Nanobody design against a phage tail assembly protein

The target is a phage tail assembly protein from Pseudoalteromonas.

Target sequence: MSKPEFKTVKLETPIARGEKTIEEIQLRKPKAGELRGLSLSDLLNLDVNAVTALLPRISDPILTKHDIDDLELDNLVTLAGEAANFFVPKSLKV

Starting nanobody, numbered sequentially and not by an antibody scheme: QVQLVESGGGLVQAGGSLRLSCAASGSLSGFILIGWYRQAPGKQRELVAAISRYGKTFYADSVKGRFTLSRDNAKNTVYLQMNSLKPEDTAVYYCNVLKGEQYWGQGTQVTVSS

Co-folded model of the target and the binder:
Amino acid sequence: MSKPEFKTVKLETPIARGEKTIEEIQLRKPKAGELRGLSLSDLLNLDVNAVTALLPRISDPILTKHDIDDLELDNLVTLAGEAANFFVPKSLKV
Amino acid sequence: QVQLVESGGGLVQAGGSLRLSCAASGSLSGFILIGWYRQAPGKQRELVAAISRYGKTFYADSVKGRFTLSRDNAKNTVYLQMNSLKPEDTAVYYCNVLKGEQYWGQGTQVTVSS
């Protein structure tokens, strides 16, 4: 049995949510079934549509499609990159 | 772990060009993104351009069509070609690598005079 793999992502530009700000997002490693309908190639290349479909399923606090559509570019690129990193083969990592 | 050294900044007239270089020492194995941020006086640091490990590039709208980011994998170096420079491009430009953490260079000043 394995523990869920998480990555805590610090945001350079905090997200405003009502009176609170979100400065960190926790991303969970997706299970294979959660990738149905999504191209692994698209995710590895940070395709915006693929990332927008995946992030709500794996983020805590949950990022809705509206939240993602309103992200500053730096946040979108950072979150997309970290999400894609779950799928990089270990032979290509540190 | 990763050290970044920027070069190529300076003073240039509006309409001119500069090429920034970012040389990485240490291993880039496992990097997620490499790119450039800039910070003008009194403003927040903003992403200018980034490239993924698989070659996908991202550009801020304010620089699209004028700036081109490229990589030389053999030299562990990322370049930012900046054409048609405007006074509003004046800022300190920072190289950044996302690899587990974000690693920053010391910055290089770009000043565009009118």
């Amino acid at each position: 049995m394995s523990k869920p793999e998480f990555k805590t992502v610090k945001l350079e530009t905090p997200i405003a949510r009502g009176e609170k700000t979100i400065e960190e997002i926790q991303l969970r490693k997706p299970k294979a079934g959660e990738l149905r309908g999504l191209s692994l190639s698209d995710l590895l290349n940070l395709d915006v549509n693929a990332v927008t479909a995946l992030l709500p399923r794996i983020s805590d606090p949950i990022l809705t499609k509206h939240d993602i559509d309103d992200l500053e570019l730096d946040n979108l690129v950072t979150l997309a990159g970290e999400a894609a990193n779950f799928f990089v083969p270990k032979s290509l990592k540190v | 772990q990763v050290q970044l050294v920027e070069s190529g900044g300076g003073l240039v007239q509006a309409g001119g060009s500069l090429r920034l270089s970012c040389a990485a020492s240490g291993s880039l194995s496992g990097f997620i993104l490499i790119g450039w941020y800039r910070q003008a006086p009194g403003k927040q640091r903003e992403l200018v351009a980034a490239i993924s490990r698989y070659g996908k590039t991202f550009y801020a709208d304010s620089v699209k069509g004028r700036f081109t980011l490229s990589r030389d994998n053999a030299k562990n170096t990322v370049y930012l070609q900046m054409n048609s420079l405007k006074p509003e491009d004046t800022a300190v430009y920072y190289c950044n690598v996302l690899k587990g953490e974000q690693y920053w260079g010391q910055g290089t000043q770009v000043t565009v005079s009118s």

All structures and binding outcomes here come from computation, and none is measured.

What does Tyr59Ile do in the nanobody's framework? It is predicted to weaken binding, so the starting design remains the baseline. Tyr59 only grazes the target's Leu73, yet the isoleucine variant cannot be placed reliably on the target. So light a contact does not explain the loss.

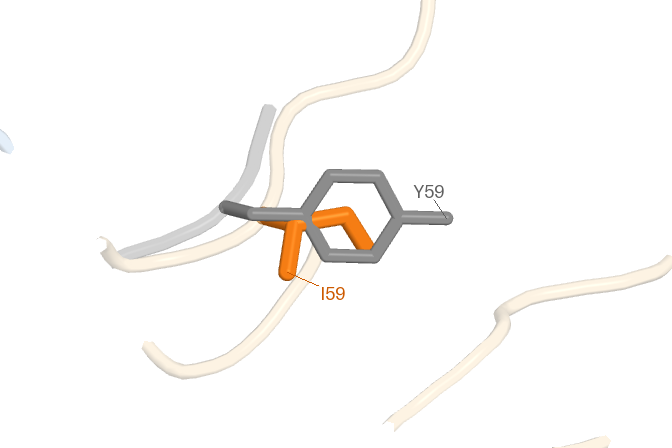
Tyr59Ile, with the old side chain in gray and the new one in orange; target residues, blue in other close-ups, are too distant to be drawn. Throughout, dashed lines are the polar contacts of just the one model drawn; the text follows the consensus of the predictions, so the two can differ.

How does Gln102Asn fare in CDR3, the third binding loop? The variant is predicted to bind more tightly and becomes the baseline. Gln102 has no consistent partner, whereas asparagine, one carbon shorter, hydrogen bonds to Glu82 on a target helix. The shorter side chain probably positions its amide better, outweighing the loss of a backbone hydrogen bond between binder Gly30 and target Leu92.

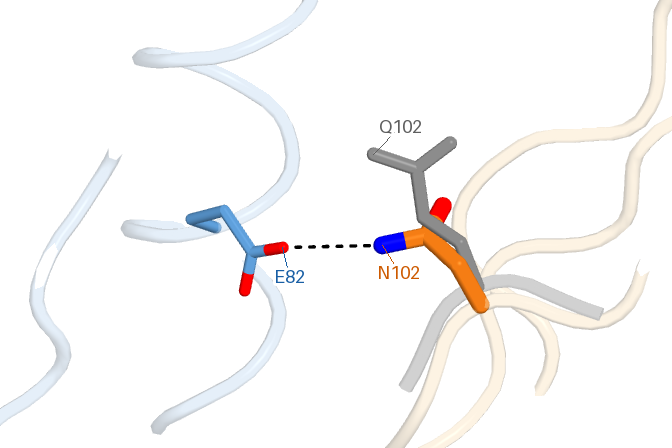
Gln102Asn beside target Glu82, with the old binder laid onto the new pose.

What happens with Gly55Leu in CDR2? This design is a far poorer predicted binder and is dropped. Gly55 lies just within reach of the target's Asn45, and with leucine no convincing complex emerges. The loop may need glycine's small size or its ability to adopt unusual backbone angles.

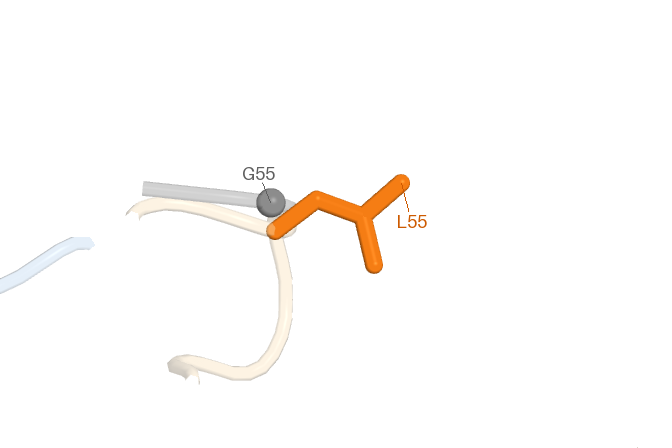
Gly55Leu, with no target residue near enough to be drawn.

And Gly100Asp in CDR3? It is expected to hurt badly, and the baseline stands. The backbone of Gly100 hydrogen bonds to the target's Asn85, while the aspartate variant has no dependable binding position. Adding a charged side chain may disturb that close backbone approach.

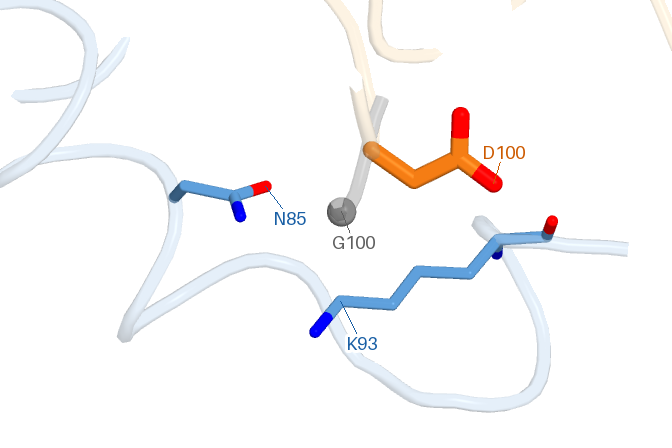
Gly100Asp with target Asn85 and Lys93.

Where does Gly30Thr, in CDR1, leave the design? It is predicted to bind more weakly, so glycine stays. Gly30 only brushes the target's Val88 and Leu92, while threonine rests against Leu92 and hydrogen bonds to its backbone. These contacts look like a gain and do not explain the result: an added hydrogen bond need not improve a design.

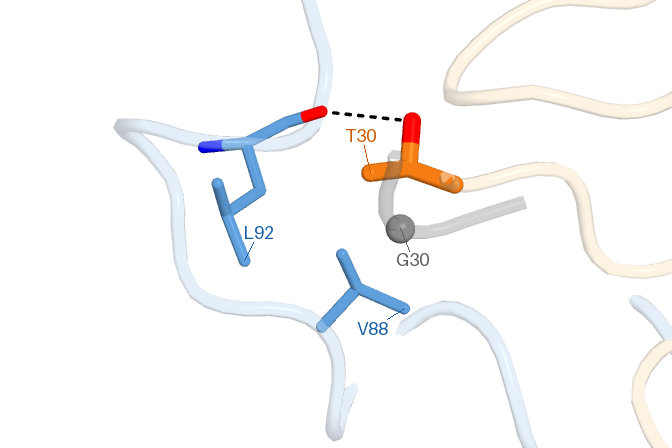
Gly30Thr with target Val88 and Leu92.

What comes of Tyr54Arg/Leu98Lys, in CDR2 and CDR3? The pair is predicted to weaken binding greatly and is discarded. In the baseline, Tyr54 lies against the target's Ser41, Leu44 and Asn45, and Leu98 against its Gly81 and Glu82. The variant finds no reliable fit. Flexible, positively charged side chains may cover these helical patches poorly, though neither change can be blamed alone.

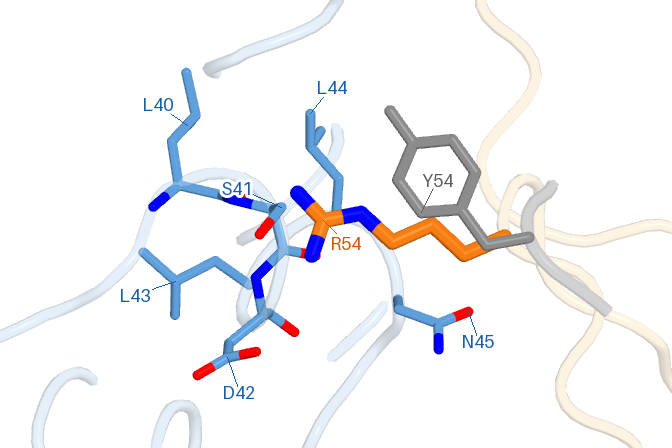
Tyr54Arg laid onto the earlier design's pose, with target residues Leu40 through Asn45.

Does Ile32Leu in CDR1 make a difference? It gives a much poorer predicted binder, so isoleucine stays. Ile32 nestles against the target's Gly81, Ala84, Asn85 and Val88, but with leucine the placement becomes uncertain. The two side chains match in size and are both hydrophobic, which suggests that shape matters here: isoleucine branches right next to the backbone.

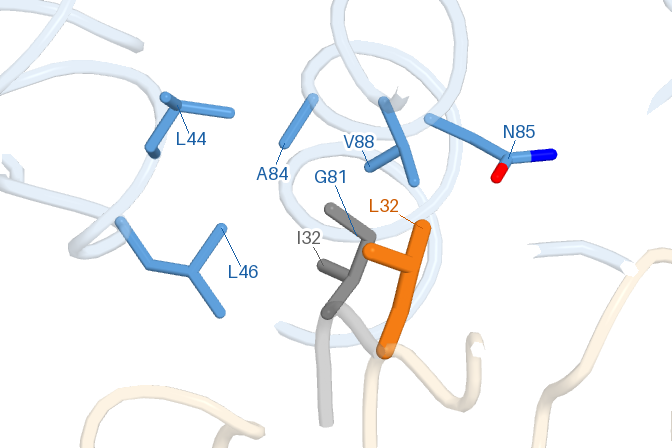
Ile32Leu among target Leu44, Leu46, Gly81, Ala84, Asn85 and Val88.

What about Gly100Glu in CDR3? The variant is predicted to bind far more weakly and is set aside. Glycine's backbone hydrogen bond to target Asn85 is again at stake, and again no trustworthy complex forms. A longer reach does not rescue the acidic group, so the trouble could be the charge or the loss of glycine itself.

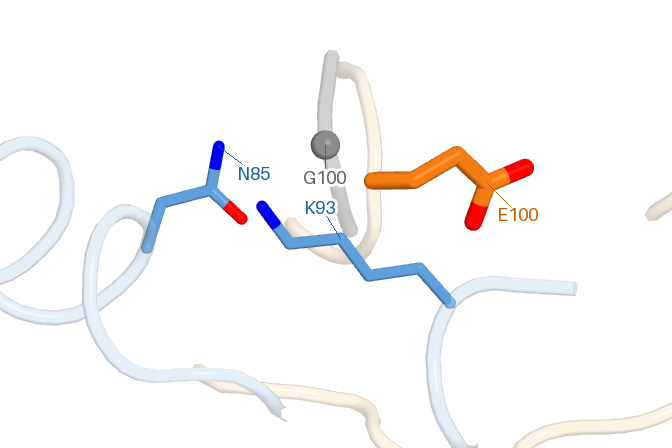
Gly100Glu with target Asn85 and Lys93.

How does the design respond to Ser29Asp/Arg53Pro, in CDR1 and CDR2? The pair is expected to hurt severely and is not kept. Ser29 only skims target Leu92, as Arg53 does target Leu44, so direct contacts say little about why the variant has no clear placement. Proline might distort CDR2 by restricting its backbone, but this round cannot separate that from the new charge.

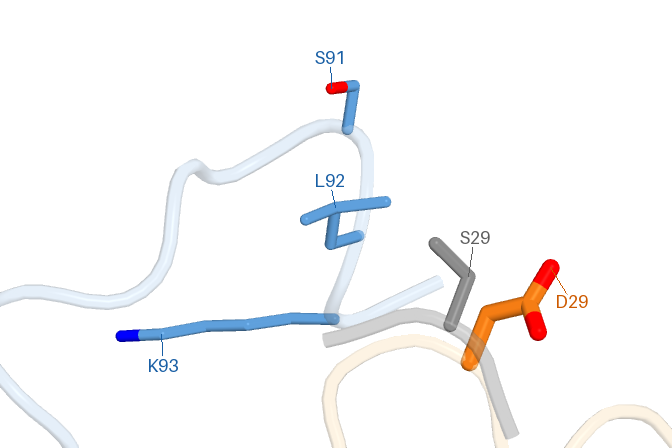
Ser29Asp with target Ser91, Leu92 and Lys93.

What is the effect of Ser52Glu in CDR2? It is predicted to weaken binding sharply, leaving the baseline as it is. Ser52 sits against the target's Asn45 and hydrogen bonds to it, whereas the glutamate variant cannot be positioned with confidence. A long, charged side chain is probably too much for this close approach.

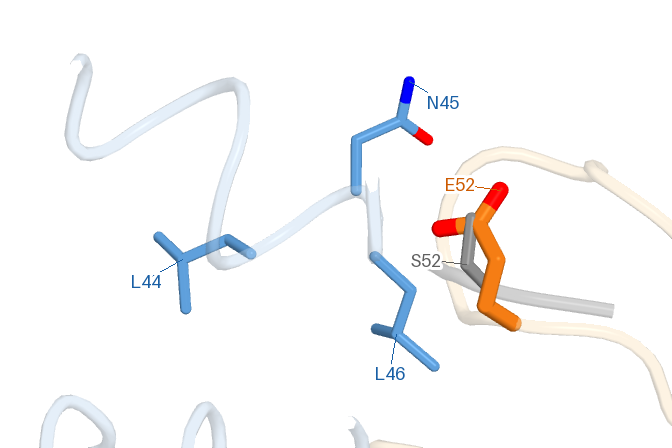
Ser52Glu with target Leu44, Asn45 and Leu46.

How does Ile32His/Arg53Ser turn out? This is a far poorer predicted binder, and both changes are dropped. Ile32 covers the target patch of Gly81, Ala84, Asn85 and Val88, while Arg53 hardly meets target Leu44. The variant has no settled binding position. A polar ring on that largely nonpolar patch is a plausible cause, but the serine may also contribute.

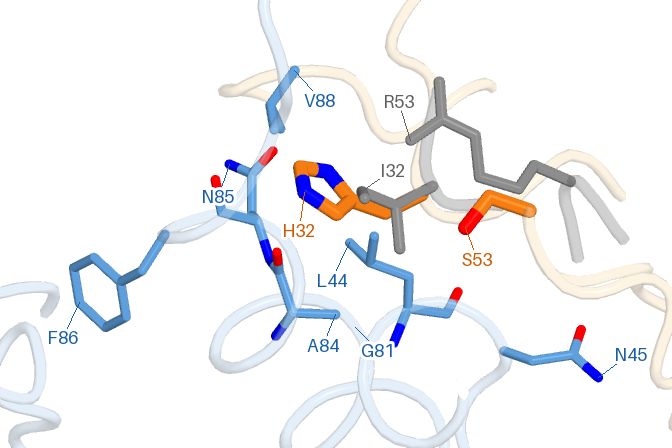
Ile32His/Arg53Ser laid onto the earlier design's pose, with target residues including Leu44, Gly81, Ala84, Asn85 and Val88.

What follows from Ser52Ala/Lys99Ile, in CDR2 and CDR3? The pair is predicted to strengthen binding, and both changes enter the baseline. Ala52 gives up serine's hydrogen bond to target Asn45 but lies against both Asn45 and Leu46. Ile99 grazes target Asn85, as lysine does, and now Leu92 too.

Nearby, the backbones of binder Tyr54 and Gly55 gain hydrogen bonds to target Asn45, and binder Arg53 settles against target Leu44, while binder Lys56 loses its hydrogen bond to the backbone of target Leu46. Alanine may let CDR2 seat more snugly, though neither change is tested alone.

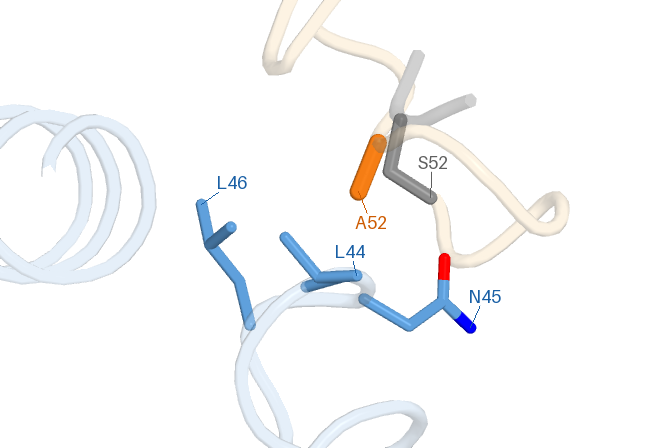
Ser52Ala with target Leu44, Asn45 and Leu46.

What does Tyr54Asn/Leu98Gly do? The variant is predicted to bind much more weakly and is rejected. Tyr54 rests on target Ser41 and Asn45, with a backbone hydrogen bond to the latter, and Leu98 covers target Gly81, Glu82 and Asn85. With the smaller residues, no credible complex appears. Together with the earlier charged pair, this suggests that at least one position needs a bulky, uncharged side chain.

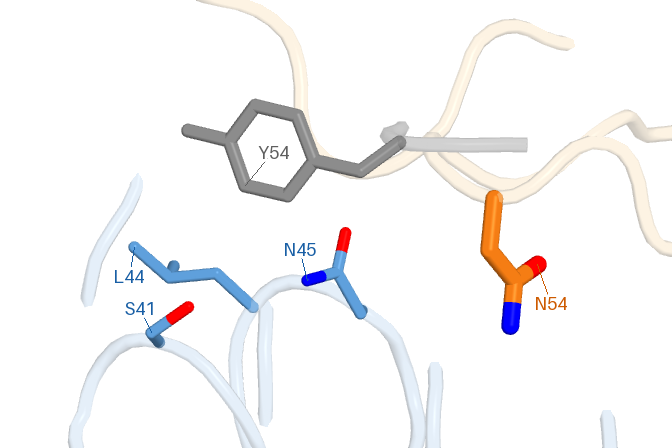
Tyr54Asn with target Ser41, Leu44 and Asn45.

And Lys56Leu/Leu98His, again in CDR2 and CDR3? These changes are expected to hurt greatly, so neither stays. Lys56 hydrogen bonds through its backbone to target Asn45, and Leu98 lies along the target helix at Gly81, Glu82 and Asn85. The variant's placement is too uncertain to read contacts from. Leu98 is the common thread in three unfavorable pairs, which hints at its importance without isolating it.

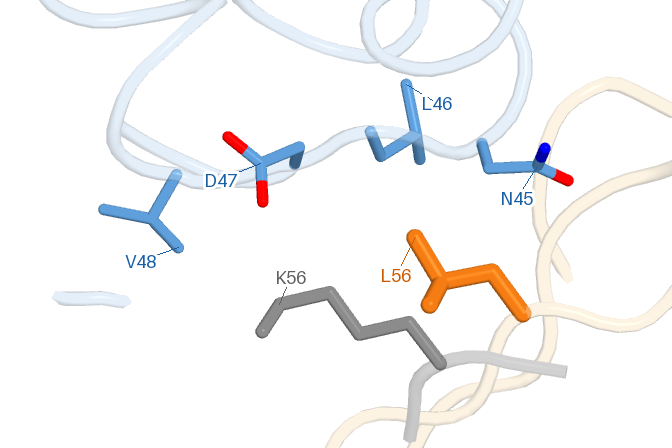
Lys56Leu with target Asn45, Leu46, Asp47 and Val48.

How does Gly100Asp/Tyr103Ser fare in CDR3? It makes a poorer predicted binder, and the baseline holds. Asp100 forms a salt bridge with target Lys93 in place of glycine's backbone hydrogen bond to target Asn85. Tyr103 hydrogen bonds to the backbone of target Val94, but Ser103 has no lasting partner.

Elsewhere, binder Lys56 gains contact with target Asn45, and binder Ile99 with target Gly81 and Glu82. Binder Leu47, however, comes off target Val77, and binder Leu98 off target Gly81 and Asn85. The gains apparently fail to repay the losses. The setback is milder than with Gly100Asp alone, but the baseline differs, so serine cannot be credited.

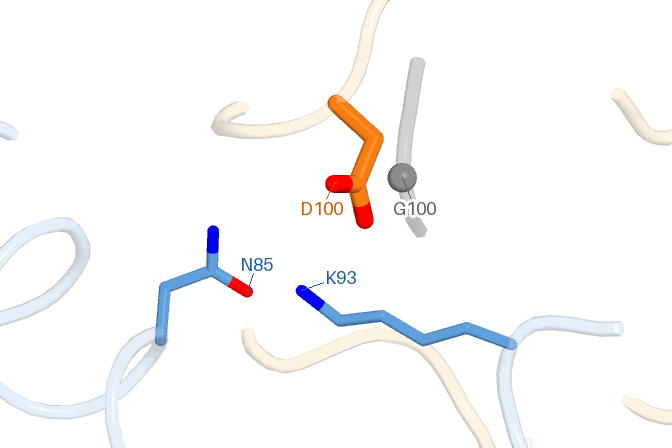
Gly100Asp with target Asn85 and Lys93, the old binder laid onto the new pose.

What happens with Gly55Tyr in CDR2? It is predicted to weaken binding substantially, and glycine is retained. The backbone of Gly55 now hydrogen bonds to target Asn45, and the tyrosine variant yields no reliable arrangement. As with leucine, a large side chain probably conflicts with the shape this loop needs.

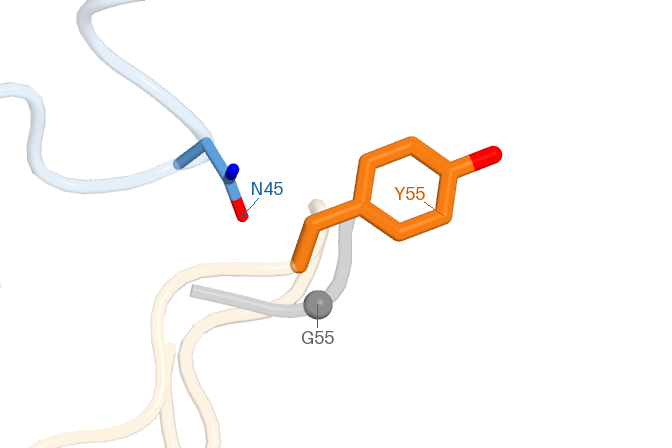
Gly55Tyr laid onto the earlier design's pose, with target Asn45.

What does Leu33Val bring to CDR1? It is expected to help and is carried forward. Leu33 leans on the target's Val77, whereas Val33 meets the target's Leu46. The contact stays hydrophobic but switches partner. The shorter side chain may fit more comfortably, though the switch alone does not explain the gain.

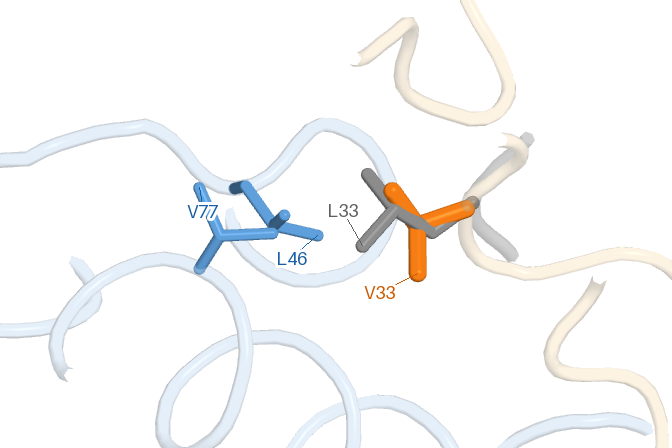
Leu33Val with target Leu46 and Val77.

The best design overall carries Leu33Val/Ser52Ala/Lys99Ile/Gln102Asn. It is predicted to bind far more tightly than the starting nanobody, with moderate confidence in the modelled interface.

Final sequence: QVQLVESGGGLVQAGGSLRLSCAASGSLSGFIVIGWYRQAPGKQRELVAAIARYGKTFYADSVKGRFTLSRDNAKNTVYLQMNSLKPEDTAVYYCNVLIGENYWGQGTQVTVSS

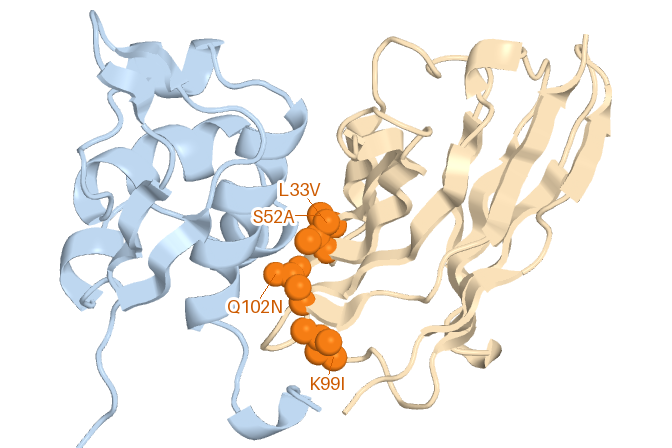
The whole final complex, with the target in pale blue, the binder in pale orange and the side chains that differ from the start as orange spheres.

For this target, the predictions favor close, largely hydrophobic packing backed by well-placed hydrogen bonds. Along the target surface from Gly81 to Val88, they favor isoleucine specifically at binder position 32, probably leucine at 98, glycine at 100 to offer its backbone to target Asn85, and the short amide of asparagine at 102 for target Glu82.

Around target Asn45 and Leu46, they favor a compact hydrophobic valine at binder position 33, a small residue at 52 (alanine, tested only alongside Ile99), glycine at 55 and probably the tyrosine ring at 54. The backbone of binder residues 54 to 56 then hydrogen bonds to target Asn45. Binder Leu47 and Phe58 cover target Leu73 and Val77, and binder Arg45 and Glu101 form salt bridges with target Glu12 and Lys7 respectively, although no round tests those positions.

The predictions argue against bulk at binder position 55, glutamate at 52, acidic residues at 100, threonine at 30, isoleucine at 59, and replacing Tyr54 and Leu98 together. They tend to favor modest adjustments of fit, and a new hydrogen bond or salt bridge is not enough reason to keep a change.